An arginine on one helix of the target reaches toward two helices of the binder at once, forming a salt bridge with each in the starting model. Around it lie more basic side chains, a small nonpolar patch and a loop of mostly small residues. The target is a helix-turn-helix domain-containing protein from Hyphomicrobiales, and the binder is an 89-residue minibinder. All structures and binding effects described here come from computation, not measurement.

Target sequence: MKPVPMLPDEIIRIKEAAFRAGVCVRTIRRWNQVHAIGRQSGAGAPLQISAIALEMVMEGDIAALERLRLNDRMHPDVRRYIDRVGVPL

Starting binder: SEEEERKDKIWFAKDIINELEELEKAVEEDPDSEEYKEGLAELIDEVAEEVKDEPEAVEELKRIKKMSLLEGVRQLKKLAERRLRRLQQ

The two are predicted to dock like this:
């Protein structure tokens, strides 16, 4: 599965993702394995997570997640999450 | 459930071991990488959260933090492997 595309302002680290989602880091790793909401420069390197994709997974909105994966940031179903996170389009 | 929690912990231990196996290979080629040092530090923190109620494991992690990058990766992998074996009993 292709990692979601990310802009710099929406990248967060795994501890911040866990904090925002109210789950343990173990759950964040599971979500990344299932949904590819993060990326690494290589295995073992720090995991970079999309704050936008994180919000979509928290709501179970897989359709919006797949639109984000295609970089369809202007679609209303994606934009509402970008607005929630408070980052540039 | 208690059994679902145990299975999730097993999955997590396996995921961490996989990350450390790849990190070990990368570190053997670049043992002074700041990126890989950061990667190891994050993995140590994730394991520490998992074993925070296990004093012996906490003390082992403190020793691992003081090791060289390569030795730290190897010792953290051994710790995770022992934990995986215990979880699978």
């Amino acid at each position: 599965m292709k990692p979601v595309p990310m802009l710099p302002d929406e990248i967060i680290r795994i501890k911040e993702a866990a904090f925002r989602a109210g789950v343990c880091v173990r759950t964040i790793r599971r979500w990344n394995q299932v949904h590819a909401i993060g990326r690494q420069s290589g295995a073992g390197a720090p995991l970079q997570i999309s704050a936008i994709a994180l919000e979509m997974v928290m709501e179970g909105d897989i359709a919006a997640l797949e639109r984000l994966r295609l970089n369809d940031r202007m679609h209303p179903d994606v934009r509402r999450y970008i607005d929630r996170v408070g980052v540039p389009l | 459930s208690e059994e679902e929690e145990r299975k999730d912990k097993i999955w997590f231990a396996k995921d961490i071991i996989n990350e450390l196996e790849e990190l070990e290979k990368a570190v053997e080629e670049d043992p002074d990488s700041e990126e890989y040092k950061e990667g190891l530090a994050e993995l140590i923190d994730e394991v520490a959260e998992e074993v925070k109620d296990e004093p012996e494991a906490v003390e082992e992690l403190k020793r691992i933090k003081k090791m060289s990058l390569l030795e730290g990766v190897r010792q953290l992998k051994k710790l995770a492997e022992r934990r995986l074996r215990r979880l699978q009993q």

Each trial alters the incumbent, the best design so far, and its changes carry forward only if the variant takes its place.

## Trial 1: E46K/E50Y

On binder helix 2, Glu46 rests against target Ile14 and Val25 and pairs with Arg29, that central arginine. Binder Glu50 forms a salt bridge with target Arg26. In the E46K/E50Y variant, the binder's predicted hold on the target is weaker, and the starting design stays.

The new Lys46 lies against target Arg29, while binder Tyr50 finds no steady partner. The binder shifts, gaining contacts through its Glu42 but losing helix 1's salt bridges to target Arg26 and Arg30. Removing two acids and adding a base probably suits this positive surface poorly.

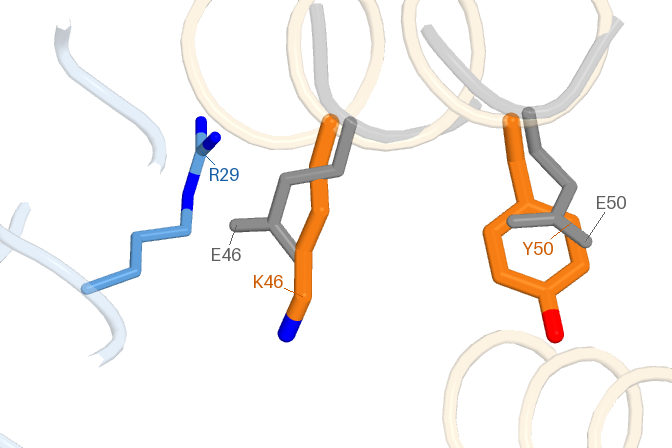
E46K/E50Y near target Arg29, with the old binder laid onto the new pose; in close-ups, old side chains are gray, new ones orange and target residues blue. Each close-up shows one of several predicted models, with close polar atoms joined by dashes; the text counts only contacts that most of the models share.

## Trial 2: E22A/D45E

Binder Glu22, on helix 1, touches target Ala43, and binder Asp45, on helix 2, pairs with target Lys15. The binder with E22A/D45E is predicted to be comparable to the incumbent and is not kept.

Both new residues only graze their partners, which suggests that neither original contact contributes much.

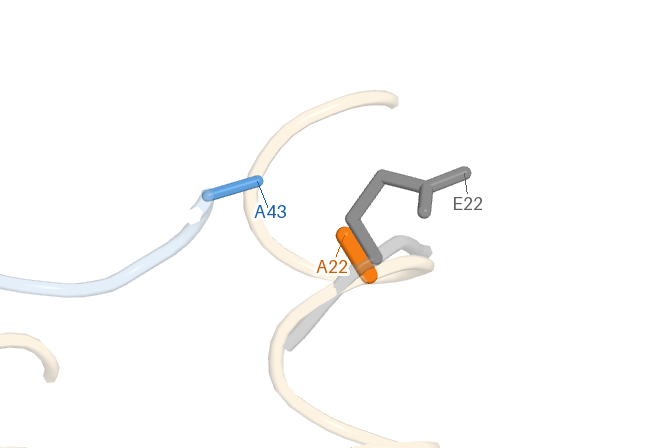
E22A beside target Ala43.

## Trial 3: D15G/E46A

Binder Asp15, on helix 1, and Glu46 both pair with target Arg29, and the glutamate also covers target Ile14 and Val25. The D15G/E46A variant's predicted affinity increases, making it the incumbent.

The small replacements hardly reach the target. Instead, binder Glu19 takes up a salt bridge with target Arg29, and binder Glu42 gains contact with target Ile14 and a hydrogen bond to the Leu47 backbone. Removing a carboxylate from a nonpolar patch may help, since burying charge costs hydration, but neither change is tested alone.

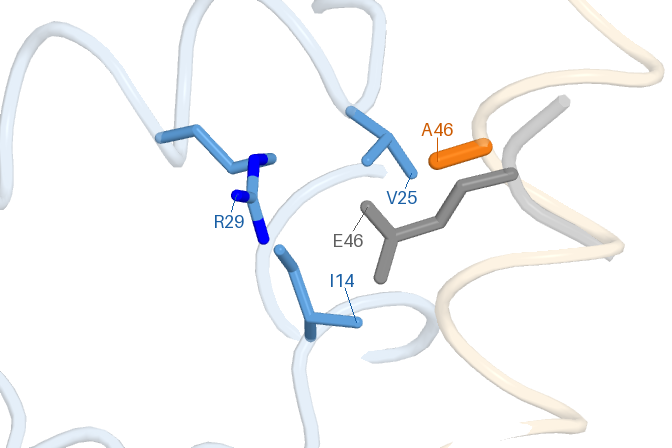
E46A with target Ile14, Val25 and Arg29.

## Trial 4: E19W/E22F

On helix 1, binder Glu19 now pairs with target Arg29 and hydrogen-bonds to Gln40 and the Gly44 backbone. Binder Glu22 touches target Ala43. With E19W/E22F, predicted binding gets much worse, and the incumbent stands.

The variant cannot be placed reliably on the target, so its contacts are unknown. Two large rings may crowd the target's loop, and neither can supply a salt bridge.

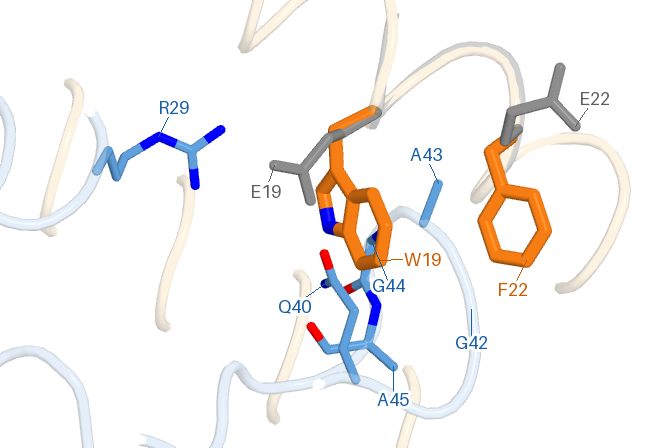
E19W/E22F laid onto the earlier design's pose, with target Arg29, Gln40, Gly42, Ala43, Gly44 and Ala45.

## Trial 5: E19N/G39T

Binder Glu19 links target Arg29 to the loop, while binder Gly39, on helix 2, skims target Gly44, Ala45 and Pro46. In the E19N/G39T variant, the modelled hold is far weaker, and both changes are dropped.

No dependable binding arrangement emerges. Asparagine removes a charge, and threonine adds a branched side chain where glycine lets the loop come close. Either could contribute.

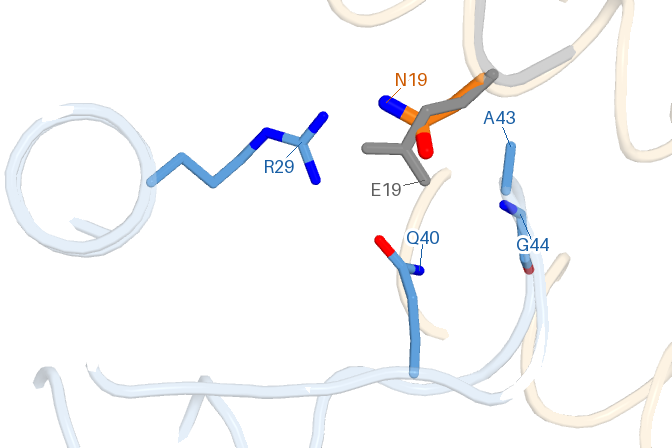
E19N laid onto the earlier design's pose, with target Arg29, Gln40, Ala43 and Gly44.

## Trial 6: E19Y/E50L

Binder Glu19 and Glu50 form salt bridges with target Arg29 and Arg26, respectively. The binder with E19Y/E50L is predicted to be a much weaker hit than the incumbent, which remains.

Its position on the target is uncertain. Losing an acidic partner for each arginine at once is a plausible cause, as is the bulk of tyrosine beside the loop.

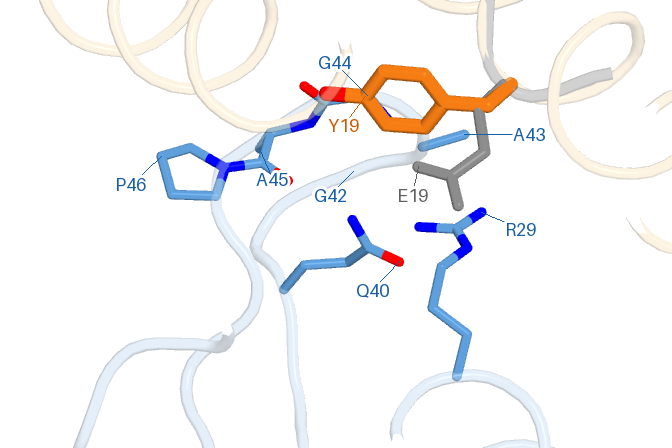
E19Y laid onto the earlier design's pose, with target Arg29, Gln40 and Gly42 through Pro46.

## Trial 7: G15D/K62E

Binder Gly15 only brushes target Arg29, and binder Lys62, on helix 3, has no lasting contact with the target. The G15D/K62E variant's computed affinity increases, and it becomes the incumbent.

The restored Asp15 pairs with target Arg29 again, now with binder Ala46 retained. That salt bridge is the likeliest explanation, and it suggests that trial 3 owes its gain to E46A. Binder Glu62 makes no steady contact, although its negative charge could help attract this basic site from a distance.

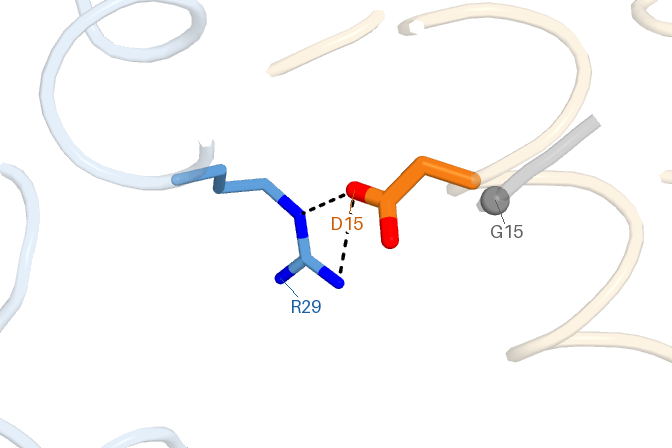
G15D beside target Arg29.

## Trial 8: F12Q/D15A

On helix 1, binder Phe12 lies against target Arg26 and Arg29, and binder Asp15 pairs with the latter. When it comes to F12Q/D15A, predicted binding gets far worse, so the incumbent stays.

The model gives no trustworthy placement. An earlier incumbent manages with glycine at binder position 15, so the missing salt bridge seems an incomplete explanation. Loss of the aromatic ring, a good packing surface for arginine, may also matter.

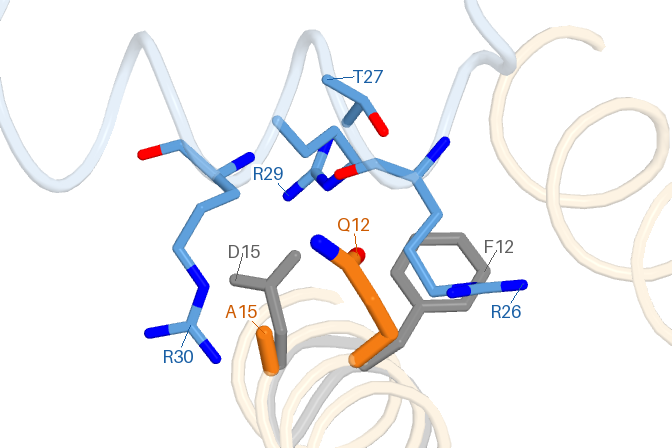
F12Q/D15A laid onto the earlier design's pose, with target Arg26, Thr27, Arg29 and Arg30.

## Trial 9: E5Y/K9E/E35H/E38Q

On helix 1, binder Glu5 pairs with target Arg26, and binder Lys9 brings a like charge against that arginine. On helix 2, binder Glu35 contacts target Ser41 and Ala45, and binder Glu38 pairs with target Arg13. In the E5Y/K9E/E35H/E38Q variant, the predicted hold is weaker, and nothing carries forward.

Binder Tyr5 hydrogen-bonds to target Arg26, which the new Glu9 scarcely reaches. Binder His35 keeps the old contacts and, like the new Gln38, touches target Pro46. These neutral contacts apparently fail to repay the lost salt bridges.

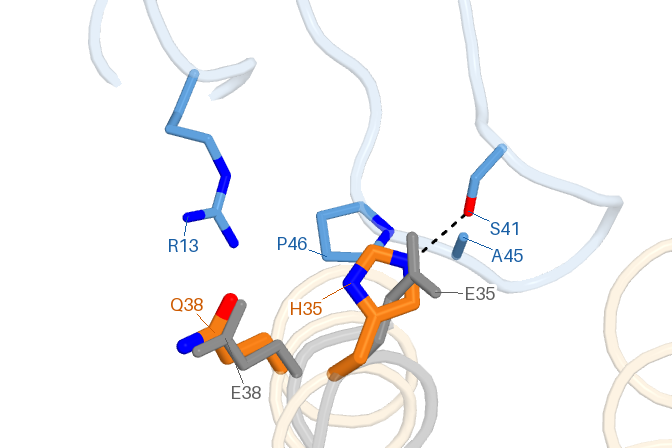
E35H/E38Q with target Arg13, Ser41, Ala45 and Pro46.

## Trial 10: E19S/E35I

Binder Glu19 contacts target Arg29, Gln40, Ala43 and Gly44. Binder Glu35 hydrogen-bonds to target Ser41 and rests on Ala45. The binder with E19S/E35I is a comparable hit in the prediction and does not replace the incumbent.

Binder Ser19 hydrogen-bonds to target Arg29, and binder Ile35 still touches target Ala45. The hydrogen bonds to the loop look dispensable, although binder Lys9 also loses contact with target Arg26, which could mask a cost by easing repulsion.

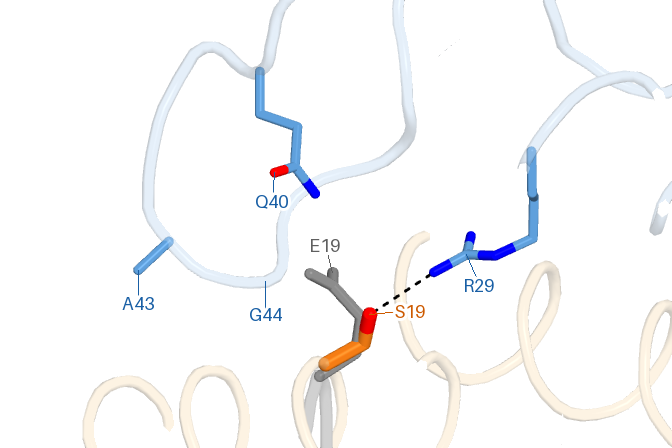
E19S with target Arg29, Gln40, Ala43 and Gly44.

## Trial 11: E19D/E38D

Two binder acids are shortened: Glu19, which reaches target Arg29 and the loop, and Glu38, which pairs with target Arg13. The E19D/E38D variant's predicted affinity is maintained, and the incumbent stays.

Both aspartates keep their salt bridges, though binder Asp19 lets go of the loop. The full length of glutamate appears unnecessary at these positions.

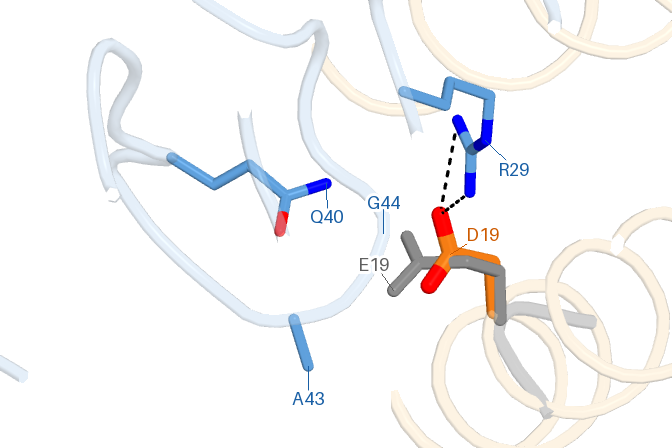
E19D with target Arg29, Gln40, Ala43 and Gly44.

## Trial 12: D8N/E19K

Binder Asp8, on helix 1, bridges target Arg26 and Arg30, while binder Glu19 pairs with target Arg29. With D8N/E19K, modelled binding gets worse, and the variant is set aside.

Binder Asn8 hydrogen-bonds to target Arg30 and binder Lys19 to target Gln40, but the salt bridges are gone. Hydrogen bonds probably cannot make up for lost charge attraction, especially with a new positive charge near the arginines.

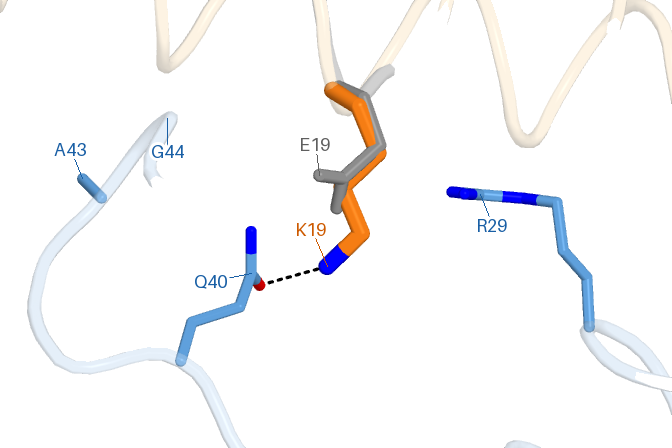
E19K with target Arg29, Gln40, Ala43 and Gly44.

## Trial 13: D15Q/A46W

Binder Asp15 pairs with target Arg29, and binder Ala46 just reaches target Val25. In the D15Q/A46W variant, the predicted hold is much weaker, leaving the incumbent in place.

Binder Gln15 makes only glancing contact with target Arg29, while binder Trp46 spreads across target Ile14, Val25 and Arg29. More contact need not mean a better fit: the ring may hem in the arginine just as it loses an acidic partner.

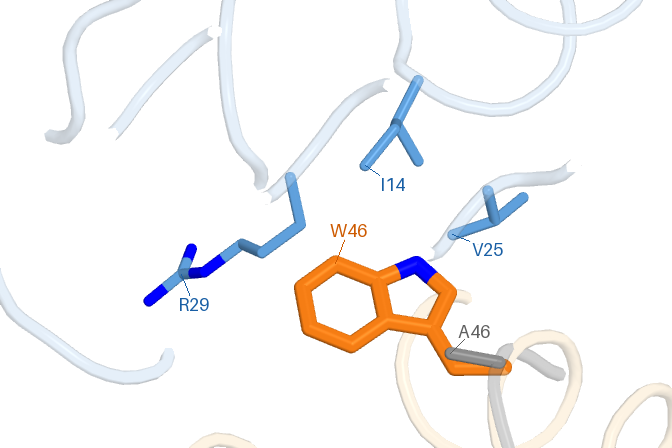
A46W with target Ile14, Val25 and Arg29.

## Trial 14: F12Y/L23Y

On helix 1, binder Phe12 rests against target Arg26 and Arg29, and binder Leu23 against target Gly44. The binder with F12Y/L23Y is predicted to be a far weaker hit than the incumbent and is dropped.

Both tyrosines keep those contacts, and binder Tyr23 adds a hydrogen bond to the target's Gly44 backbone. Binder Asp8 and Lys9 lose their packing against target Arg26, but the contacts do not explain so large a decline.

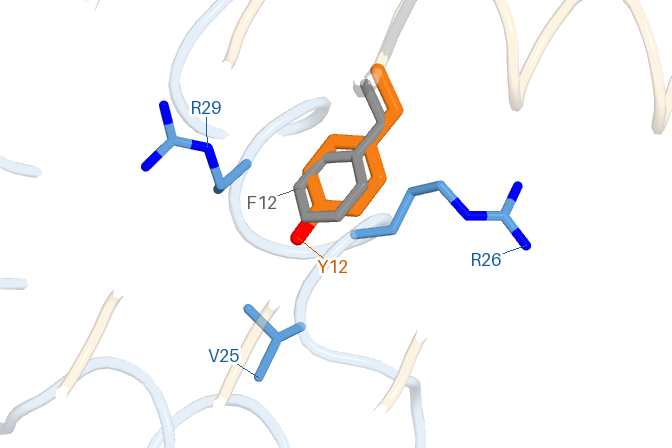
F12Y with target Val25, Arg26 and Arg29.

## Trial 15: D8W/G39W

Binder Asp8 pairs with target Arg26 and Arg30, and binder Gly39 lies lightly against the target's loop. The D8W/G39W variant's predicted affinity decreases sharply, and the incumbent holds.

There is no reliable complex to inspect. Lost salt bridges and crowding at the loop are both plausible, the latter consistent with trial 5, where the same glycine is replaced.

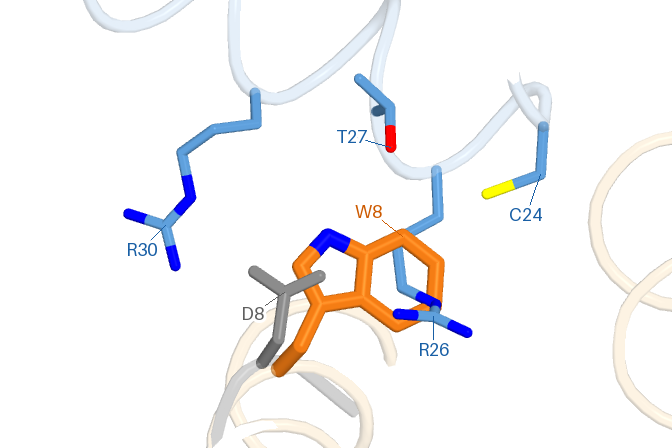
D8W laid onto the earlier design's pose, with target Cys24, Arg26, Thr27 and Arg30.

## Trial 16: I16Y/E49D

Binder Ile16, on helix 1, grazes target Arg29. Binder Glu49, on helix 2, lies against target Cys24 and Val25 and hydrogen-bonds to the valine's backbone. As for I16Y/E49D, computed binding gets worse, and neither change is kept.

Binder Tyr16 still only grazes the arginine, while binder Asp49 loses the hydrogen bond and most of the packing. Unlike in trial 11, the shorter acid seems unable to span the gap.

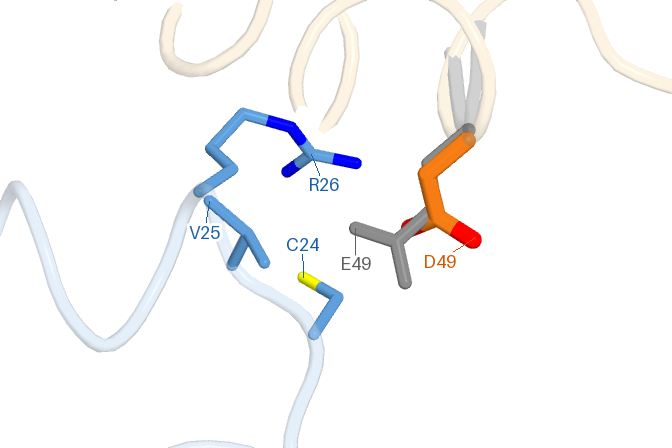
E49D with target Cys24, Val25 and Arg26.

## Trial 17: K9L/N18S/E19S/Y36L

On helix 1, binder Lys9 sits against the like-charged target Arg26, binder Asn18 has no steady partner, and binder Glu19 contacts target Arg29 and the loop. On helix 2, binder Tyr36 covers target Gly44 and Ala45. In the K9L/N18S/E19S/Y36L variant, the predicted hold is stronger, and it becomes the incumbent.

Binder Leu9 keeps the packing against target Arg26 without the positive charge. Binder Ser19 hydrogen-bonds to target Arg29, binder Leu36 touches target Gly44, and binder Ser18 remains unengaged. Relief of repulsion with packing preserved is a reasonable explanation, but the four changes cannot be credited separately.

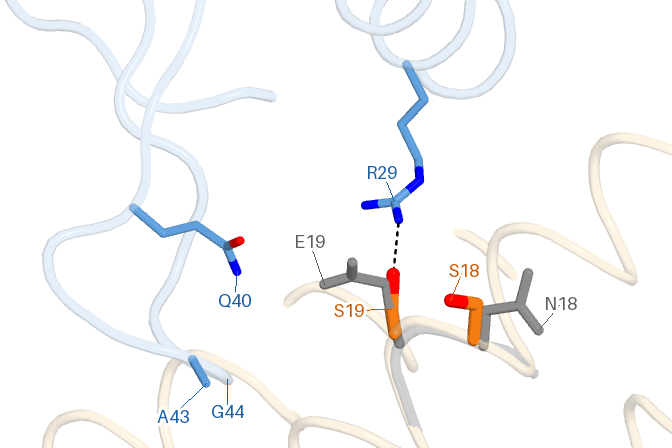
N18S/E19S with target Arg29, Gln40, Ala43 and Gly44.

## Trial 18: E42M/E50D

On helix 2, binder Glu42 pairs with target Arg13, lies against Ile14 and Pro46, and hydrogen-bonds to the Leu47 backbone. Binder Glu50 both pairs with and leans on target Arg26. The binder with E42M/E50D is predicted to be a much weaker hit, and the incumbent remains.

Binder Met42 retains only a faint contact with target Pro46, whereas binder Asp50 loses its packing but keeps its salt bridge. Losing the network around binder position 42 is therefore the likelier cause.

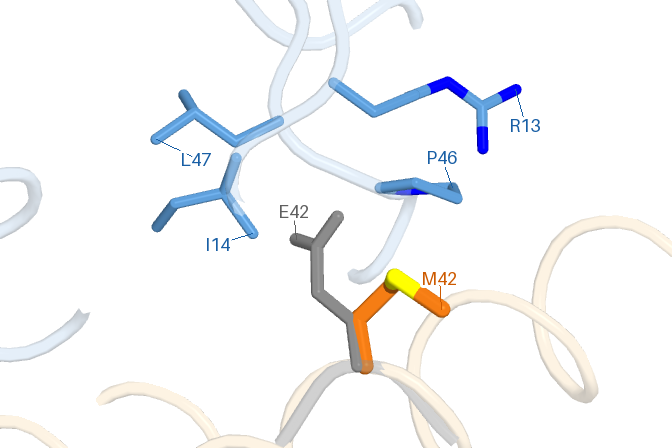
E42M with target Arg13, Ile14, Pro46 and Leu47.

## What the target asks of a binder

The best design is the one from trial 17. It differs from the start by K9L/N18S/E19S/Y36L/E46A/K62E and is predicted to bind far better, with a confidently modelled interface.

Final binder: SEEEERKDLIWFAKDIISSLEELEKAVEEDPDSEELKEGLAELIDAVAEEVKDEPEAVEELERIKKMSLLEGVRQLKKLAERRLRRLQQ

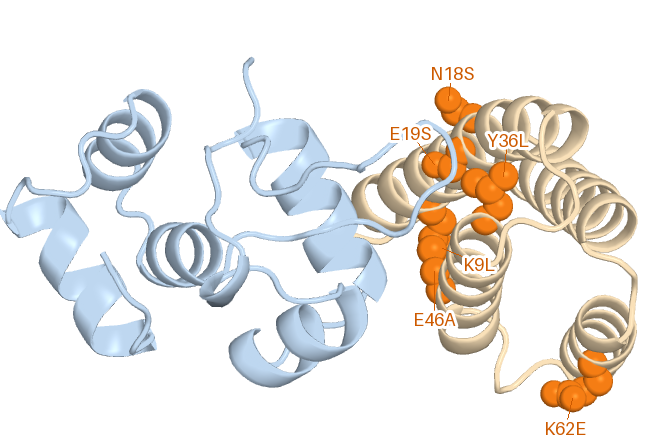
The whole final complex, with the target pale blue, the binder pale orange and side chains that differ from the start as orange spheres.

The predictions favor two binder helices that present acids to the target's basic residues. On helix 1, binder Glu5, Asp8 and Asp15 together meet target Arg26, Arg29 and Arg30. On helix 2, binder Glu38 and Glu42 meet target Arg13, and binder Glu50 meets target Arg26. Glutamate appears especially suitable at binder positions 42 and 49, where it reaches the target's backbone.

Between these acids, the favored design lays binder Leu9, Trp11 and Phe12 against the arginines, although the tryptophan is never varied, and binder Leu23 and Leu36 against the loop. It stays small at binder Gly39 and Ala46. Binder position 19 accommodates glutamate, aspartate or serine, each able to engage target Arg29.

Because every trial combines changes, the cautions are inferences. The predictions argue against placing lysine near the target's arginines, trading several salt bridges for neutral contacts, replacing binder Phe12, or adding large rings at binder positions 19, 39 and 46.